# Editing a minibinder against transcription elongation factor GreAB

The starting design is a 63-residue minibinder with two helices, set against transcription elongation factor GreAB, possibly just one domain of it.

Target: MLKTKEQNQVILTKQDYEQLRYYIGSASFKEGEMTLSHELKRAKIVEKSELPADRVRLNSKIKVTDLETNATMEFTIVMPAHADMKQKKVSILTPMGTAFIGFAKNDEVQWKVPLGIKRFKITEVYNED

Starting design: SIKEEVDEILEIAEKEKNKKIKKLYELKDKIEDQKARFDFLFLIQYIMGKFEYAKIKIEKEYQ

Structure prediction before any mutation:
Amino acid sequence: MLKTKEQNQVILTKQDYEQLRYYIGSASFKEGEMTLSHELKRAKIVEKSELPADRVRLNSKIKVTDLETNATMEFTIVMPAHADMKQKKVSILTPMGTAFIGFAKNDEVQWKVPLGIKRFKITEVYNED
Amino acid sequence: SIKEEVDEILEIAEKEKNKKIKKLYELKDKIEDQKARFDFLFLIQYIMGKFEYAKIKIEKEYQ
Repeated sequence: MLKTKEQNQVILTKQDYEQLRYYIGSASFKEGEMTLSHELKRAKIVEKSELPADRVRLNSKIKVTDLETNATMEFTIVMPAHADMKQKKVSILTPMGTAFIGFAKNDEVQWKVPLGIKRFKITEVYNED
Repeated sequence: SIKEEVDEILEIAEKEKNKKIKKLYELKDKIEDQKARFDFLFLIQYIMGKFEYAKIKIEKEYQ
């Protein structure tokens, strides 16, 4: 879960926005949680042709670096039905999936886990055309 | 109402899920091997994702 920073703009394609809104449209927002619903409300919505190539979207494969340990990991952010632990496909409904959606390569992202706040940098974004 | 009863059950289930997830994160942080720690992290995300998916499906059924 990430607090909004004025310098970290979230940008989504209209297609991704509409797909996610339809999927979660009736789900309740919990106080004190940075949820997917909150990220969708603050996002700038653009057409796919206008999306900067370095933005994380549904089905992006990303590489992230833990800023405390320098450890790296790669995973793909997917709709829930396509989640797959062995292929490192992480559901958009999880805090990990929600933390990075709509951010750009080189953005630093804070992710609140039960035991504290983790800081990550998005080092690569792989998008298919 | 049935909707109210379902909401109460989902709240209880979410509280228990949160307790278990917290314990899983504590165990993950004790794993020394970096690759194994990341594999465990992805397992945690998978479990949370399945819970949230099921919760949303149930909520849509009874809204």

The binder's second helix makes most of the contacts, running from the target's strands around Met73 and Val90, past Leu93, to Tyr23. The first helix rests on target Pro114 and Leu115. All structures and outcomes here are computed, not measured.

Each variant edits the binder and is compared with the working design, the best so far. Its edits are dropped unless noted.

## Variant 1

Q: Tyr25 lies against target Val113, Pro114 and Leu115, Gly49 grazes target Ser91 and Thr94, and Glu52 meets target Leu93. What do Tyr25Trp, Gly49Gln and Glu52Leu do?

A: The variant ranks far lower and has no reliable pose. Glycine may sit where a side chain cannot fit, though any of the edits could be responsible.

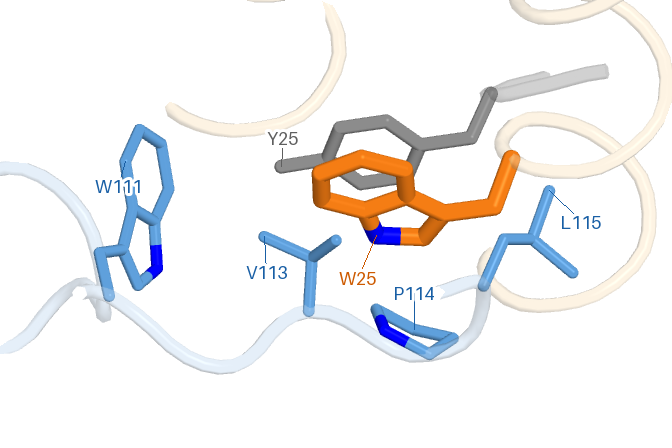
Tyr25Trp near target Trp111, Val113, Pro114 and Leu115, with the old side chain gray, the new one orange and the target blue. Here and below, any dashes link polar atoms that lie close in one sampled model; the discussion ignores those that don't recur across predictions.

## Variant 2

Q: Met48 rests on target Pro95, and Glu59 brushes target Ala27 and Ser28. How do Met48Gln and Glu59Phe fare?

A: The ranking hardly moves. Gln48 keeps the proline contact, perhaps because it has a similar reach, while Phe59 only skims target Ser26.

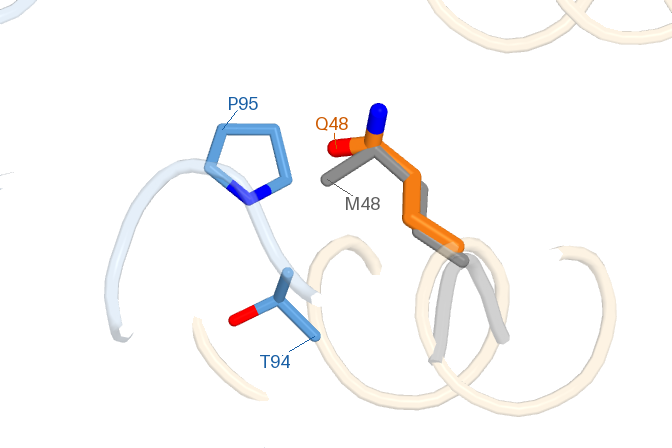
Met48Gln beside target Thr94 and Pro95.

## Variant 3

Q: Gln34 grazes target Ala71, while Gln45 lies against target Met96 and Trp111 and hydrogen-bonds to that methionine's backbone. What follows from Gln34Met and Gln45Ser?

A: The pair is predicted to destabilize the complex greatly, leaving the pose uncertain. Serine may be too short to replace glutamine's contacts.

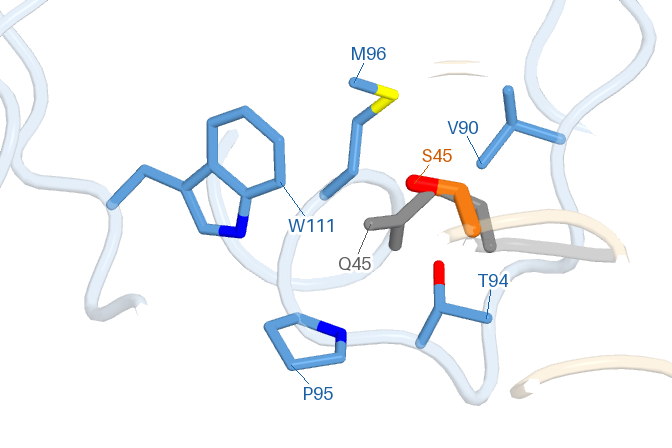
Gln45Ser among target Val90, Met96 and Trp111.

## Variant 4

Q: What about Gln45Asn, at the same contact with target Met96, plus Gly49Gln near target Ser91 and Thr94?

A: This ranks far lower, with no dependable pose. Lost reach at 45 and crowding at 49 are both plausible causes.

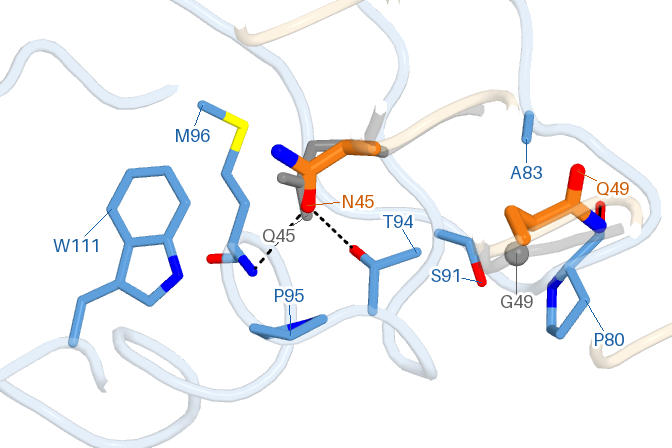
Gln45Asn and Gly49Gln near target Ser91, Thr94, Met96 and Trp111.

## Variant 5

Q: Glu52 touches target Leu93, and Tyr53 sits against target Tyr23 and Pro80. What comes of Glu52Met and Tyr53Phe?

A: The variant ranks higher and becomes the working design. Met52 stays on the leucine, while Phe53 keeps its partners and adds target Ala81 and Leu93. Less polar side chains probably suit this hydrophobic patch, though the credit cannot be divided.

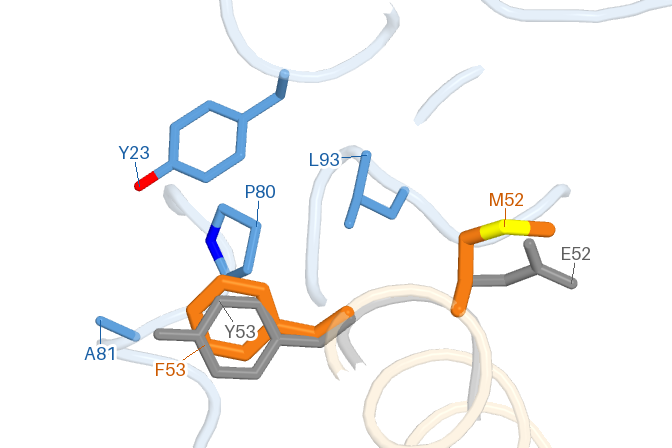
Glu52Met and Tyr53Phe with target Tyr23, Pro80, Ala81 and Leu93.

## Variant 6

Q: Tyr25 contacts target Val113 and Pro114, Gln34 skims target Ala71, and Gly49 lies near target Ser91. How do Tyr25Phe, Gln34Arg and Gly49Glu compare?

A: They rank far lower, and the pose is unresolved. Suspicion again falls on a side chain at 49, although that edit never comes alone.

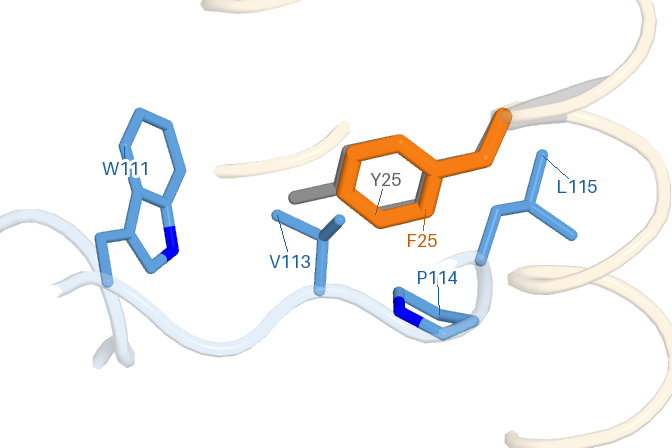
Tyr25Phe, laid onto the earlier design's pose, near target Val113, Pro114 and Leu115.

## Variant 7

Q: Lys28 has no steady partner, Gln34 grazes target Ala71, and Phe53 covers the patch around target Pro80. What do Lys28Gln, Gln34Thr and Phe53Tyr bring?

A: The ranking is about level. Gln28 hydrogen-bonds to target Lys118 and Thr34 settles on target Ala71, but Tyr53 loses target Leu93. Gains and losses may cancel.

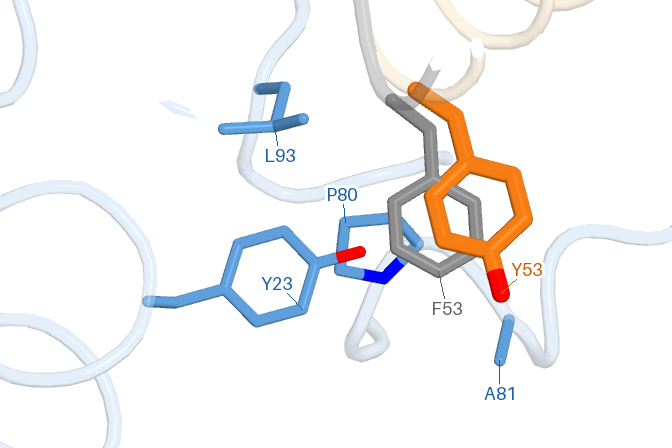
Phe53Tyr among target Tyr23, Pro80, Ala81 and Leu93.

## Variant 8

Q: Neither Glu14 nor Glu59 steadily touches the target. What happens with Glu14Gln and Glu59Phe?

A: The variant ranks lower. Gln14 reaches target Glu33, and Phe59 reaches target Ser26 and Ala27. Phe53 slips off target Leu93, which may outweigh these peripheral gains.

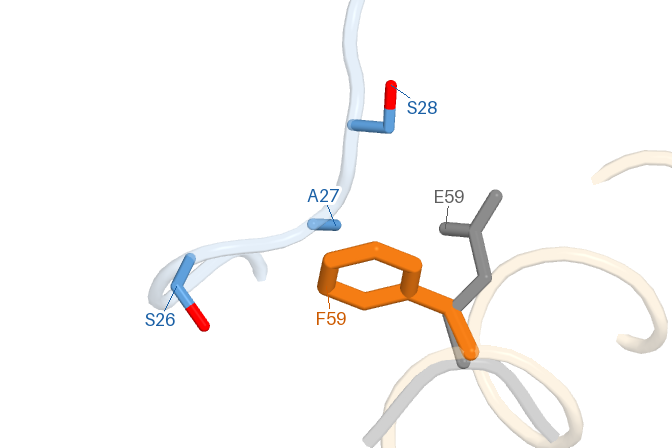
Glu59Phe beside target Ser26, Ala27 and Ser28.

## Variant 9

Q: Tyr46 lies on target Ala83 and Met85, and Phe53 on target Tyr23, Pro80, Ala81 and Leu93. What is the effect of Tyr46Gly and Phe53Asp?

A: They are predicted to destabilize the complex. Asp53 hydrogen-bonds to target Tyr23 and keeps target Pro80, but Gly46 scarcely reaches the methionine. Glycine removes packing and tends to loosen helices, making it the likelier cause.

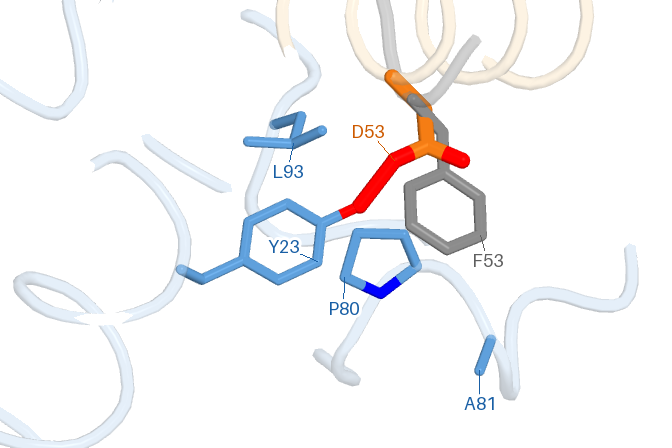
Phe53Asp among target Tyr23, Pro80, Ala81 and Leu93.

## Variant 10

Q: What if Phe53Asp, on that same patch, comes with Glu59Phe, at a position with no steady contact?

A: The ranking is essentially unchanged. Asp53 again bonds to target Tyr23, perhaps offsetting the lost ring, and Phe59 meets target Ser26 and Ala27. This points toward Tyr46Gly as the previous variant's problem.

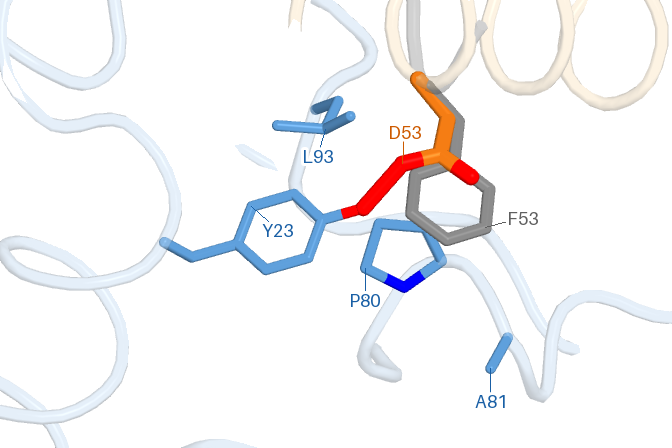
Phe53Asp with target Tyr23, Pro80, Ala81 and Leu93.

## Variant 11

Q: Lys17 and Arg37 lack steady partners, and Gln34 only brushes target Ala71. Where do Lys17His, Gln34Arg and Arg37Lys leave the design?

A: It ranks lower. None of the new residues holds a target contact, so the contacts do not explain the drop.

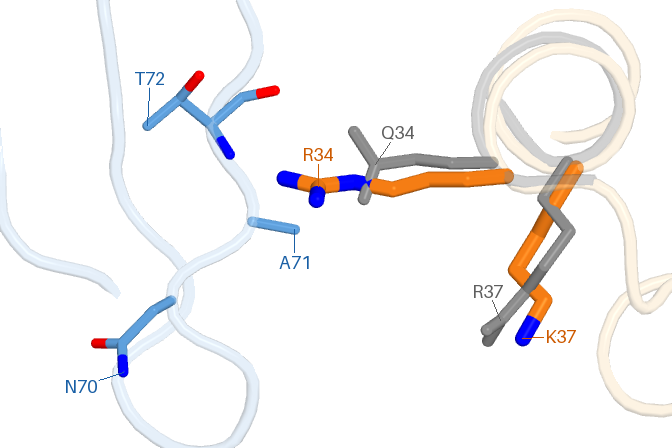
Gln34Arg and Arg37Lys near target Asn70, Ala71 and Thr72.

## Variant 12

Q: Glu26 touches target Leu115, Met52 touches target Leu93, and Phe42 nestles among target Phe75, Lys88, Val90 and Met96. How do Glu26Asp, Phe42Leu and Met52Lys fare?

A: The variant ranks about the same. Asp26 loosens its contact, while Lys52 stays on the leucine, probably through its hydrocarbon stem. Leu42 keeps only target Lys88 and Met96, but the binder's Phe38 now meets both and may compensate.

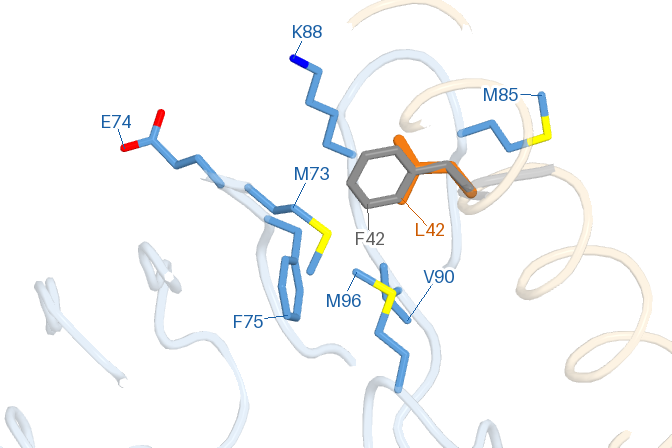
Phe42Leu among target Phe75, Lys88, Val90 and Met96.

## Variant 13

Q: Ile21 grazes target Pro114, and Asp29 grazes target Leu115. What do Ile21Trp and Asp29Glu do?

A: A lower ranking results. Neither larger side chain gains a firmer contact. The binder's Ile56 loses target Tyr23, but the cause is unclear.

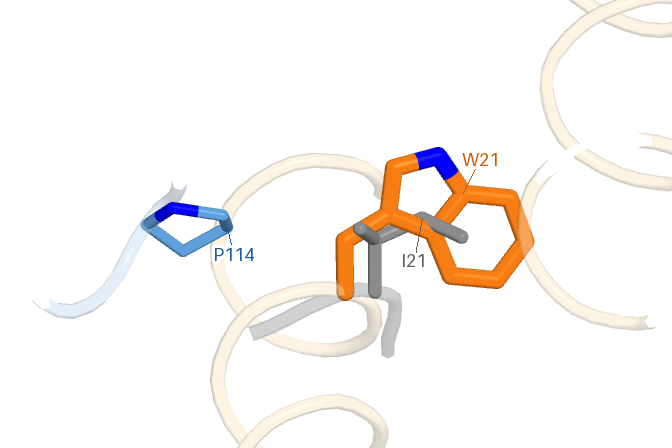
Ile21Trp beside target Pro114.

## Variant 14

Q: Leu43 rests on target Met85. What happens when Leu43Met accompanies Ile21Trp, near target Pro114?

A: The variant ranks far lower, although both positions keep their contacts. Tryptophan may disturb the binder's own packing, and the steeper drop hints that methionine adds a cost.

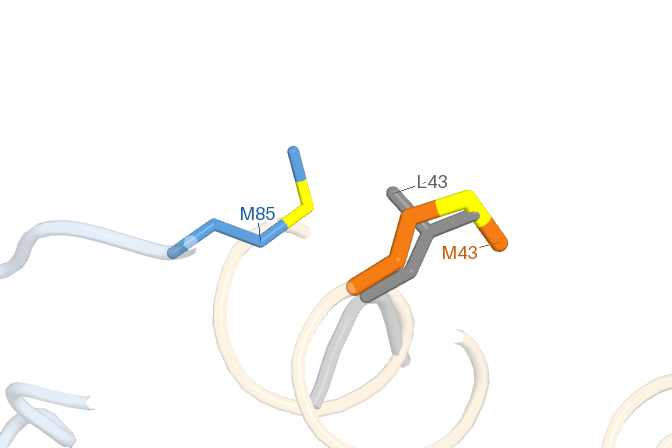
Leu43Met beside target Met85.

## Variant 15

Q: Lys17 has no steady contact, Met48 rests on target Pro95, and Phe53 covers the patch around target Tyr23. What follows from Lys17His, Met48Gln and Phe53Asp?

A: Together they are predicted to stabilize the complex, and this becomes the working design. His17 stays free and Gln48 keeps the proline. Asp53 bonds to target Tyr23 while retaining both Pro80 and Leu93, and the binder's Ile56 gains target Ile24 and Phe29. Each edit has appeared before without a gain, so the combination probably matters.

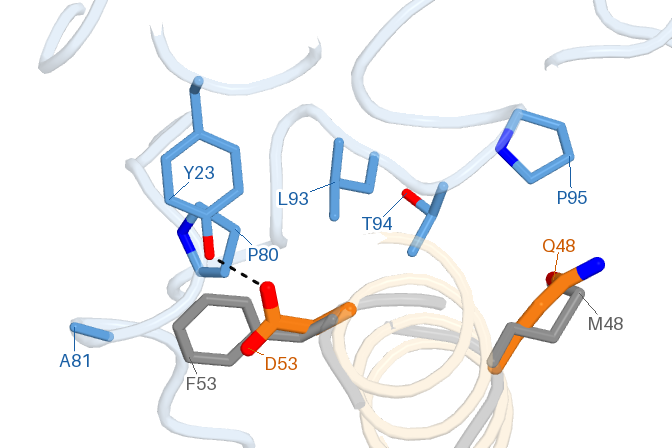
Phe53Asp and Met48Gln with target Tyr23, Pro80, Leu93 and Pro95.

## Variant 16

Q: Phe42 sits in the pocket at target Phe75, Met52 touches target Leu93, and Lys60 hydrogen-bonds to the backbone of target Tyr22 and Tyr23. What comes of Phe42Arg, Met52Phe and Lys60Ala?

A: The variant ranks far lower, with no trustworthy pose. Arginine would put positive charge in a largely hydrophobic pocket beside target Lys88, and alanine cannot make lysine's bonds. Either could contribute, as could the bulkier Phe52.

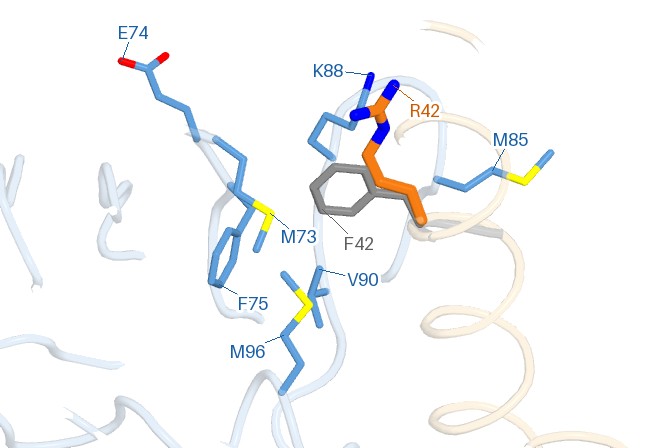
Phe42Arg, laid onto the earlier design's pose, among target Phe75, Lys88, Val90 and Met96.

## Variant 17

Q: Phe42 occupies that pocket, Gln48 meets target Pro95, and Lys55 bonds to the backbone of target Ser28. How do Phe42Trp, Gln48Val and Lys55Glu compare?

A: They rank lower. Trp42 adds target Met73 and Met85, but the binder's Asp39 loses its salt bridge to target Lys88. Val48 shifts to target Thr94, and Glu55 trades the backbone bond for contact with target Phe29. The extra packing apparently cannot repay the lost polar links.

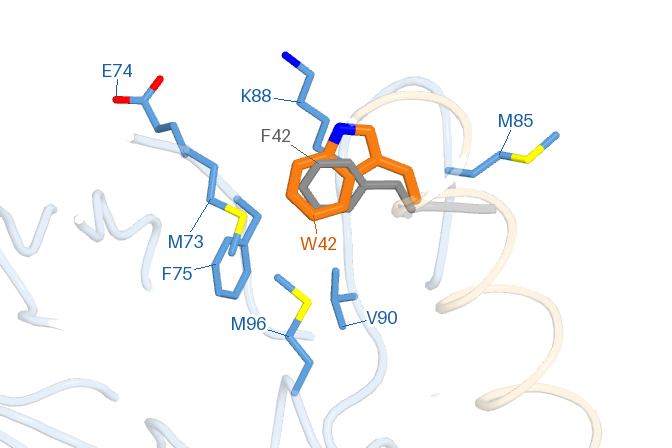
Phe42Trp among target Met73, Phe75, Met85, Lys88, Val90 and Met96.

## Variant 18

Q: Gln45 now lies against target Val90 and Met96, Lys57 brushes target Tyr23, and Gln63 hydrogen-bonds to target Ser26. What do Gln45Met, Lys57Arg and Gln63Phe bring?

A: They are predicted to destabilize the complex. Met45 keeps both partners, but Arg57 and Phe63 hold none. The lost hydrogen bond may matter, as may the binder's Phe42 leaving target Met96.

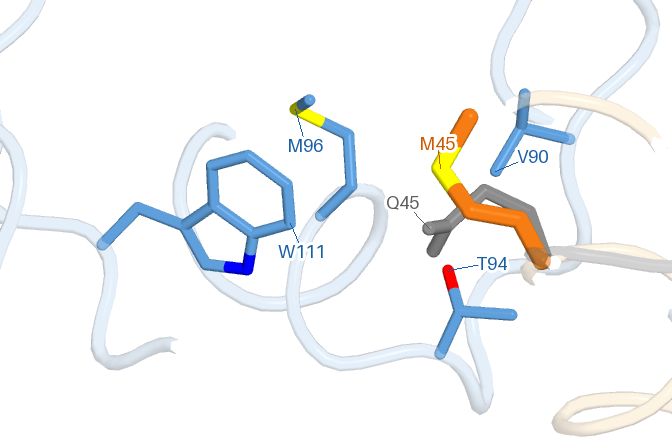
Gln45Met among target Val90, Thr94, Met96 and Trp111.

## Variant 19

Q: Phe38 skims target Ala71, Thr72 and Met73, Gln48 meets target Pro95, and Asp53 bonds to target Tyr23. What happens with Phe38Tyr, Gln48Met and Asp53Tyr?

A: This ranks far lower. Tyr38 rests on target Met73 and Met48 keeps the proline, but Tyr53 loses the hydrogen bond and target Leu93. The binder's Ile56 also leaves target Ile24 and Phe29, so undoing the arrangement from variant 15 is a likely cause.

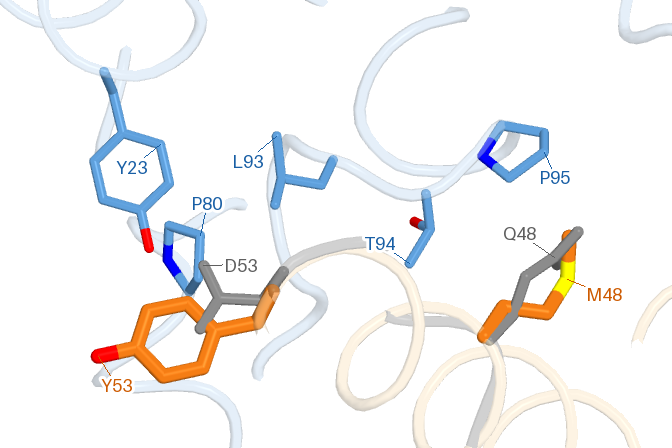
Asp53Tyr and Gln48Met with target Tyr23, Pro80, Leu93 and Pro95.

## What the target wants

The best design is variant 15, carrying Lys17His, Met48Gln, Glu52Met and Tyr53Asp relative to the start. It ranks far higher than the starting design, with a confidently predicted interface.

Final design: SIKEEVDEILEIAEKEHNKKIKKLYELKDKIEDQKARFDFLFLIQYIQGKFMDAKIKIEKEYQ

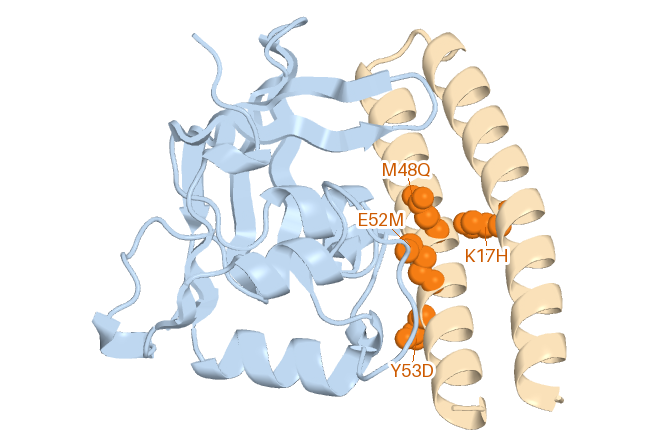
The final complex, with the target pale blue, the binder pale orange and the changed side chains as orange spheres.

The predictions favor a second helix with hydrophobic side chains in the middle: phenylalanine or leucine at 42 by target Met96, Leu43 and Tyr46 on target Met85, and a long, flexible residue at 52 on target Leu93. The binder's Gln45 and Gln48 supply reach, while its Tyr25 rests on target Val113 and Pro114.

Polar links frame this core. The favored binder has Asp39 pairing with target Lys88, Asp53 bonding to target Tyr23 (alongside Gln48 and His17), and Lys55, Lys60 and Gln63 bonding along the target's stretch from Tyr22 to Ser28, where its Ile56 also packs.

Since edits always come in groups, the cautions are inferences. The predictions argue against a large side chain at 49, shorter ones at 45 or 46, arginine or tryptophan at 42, and tryptophan at 21.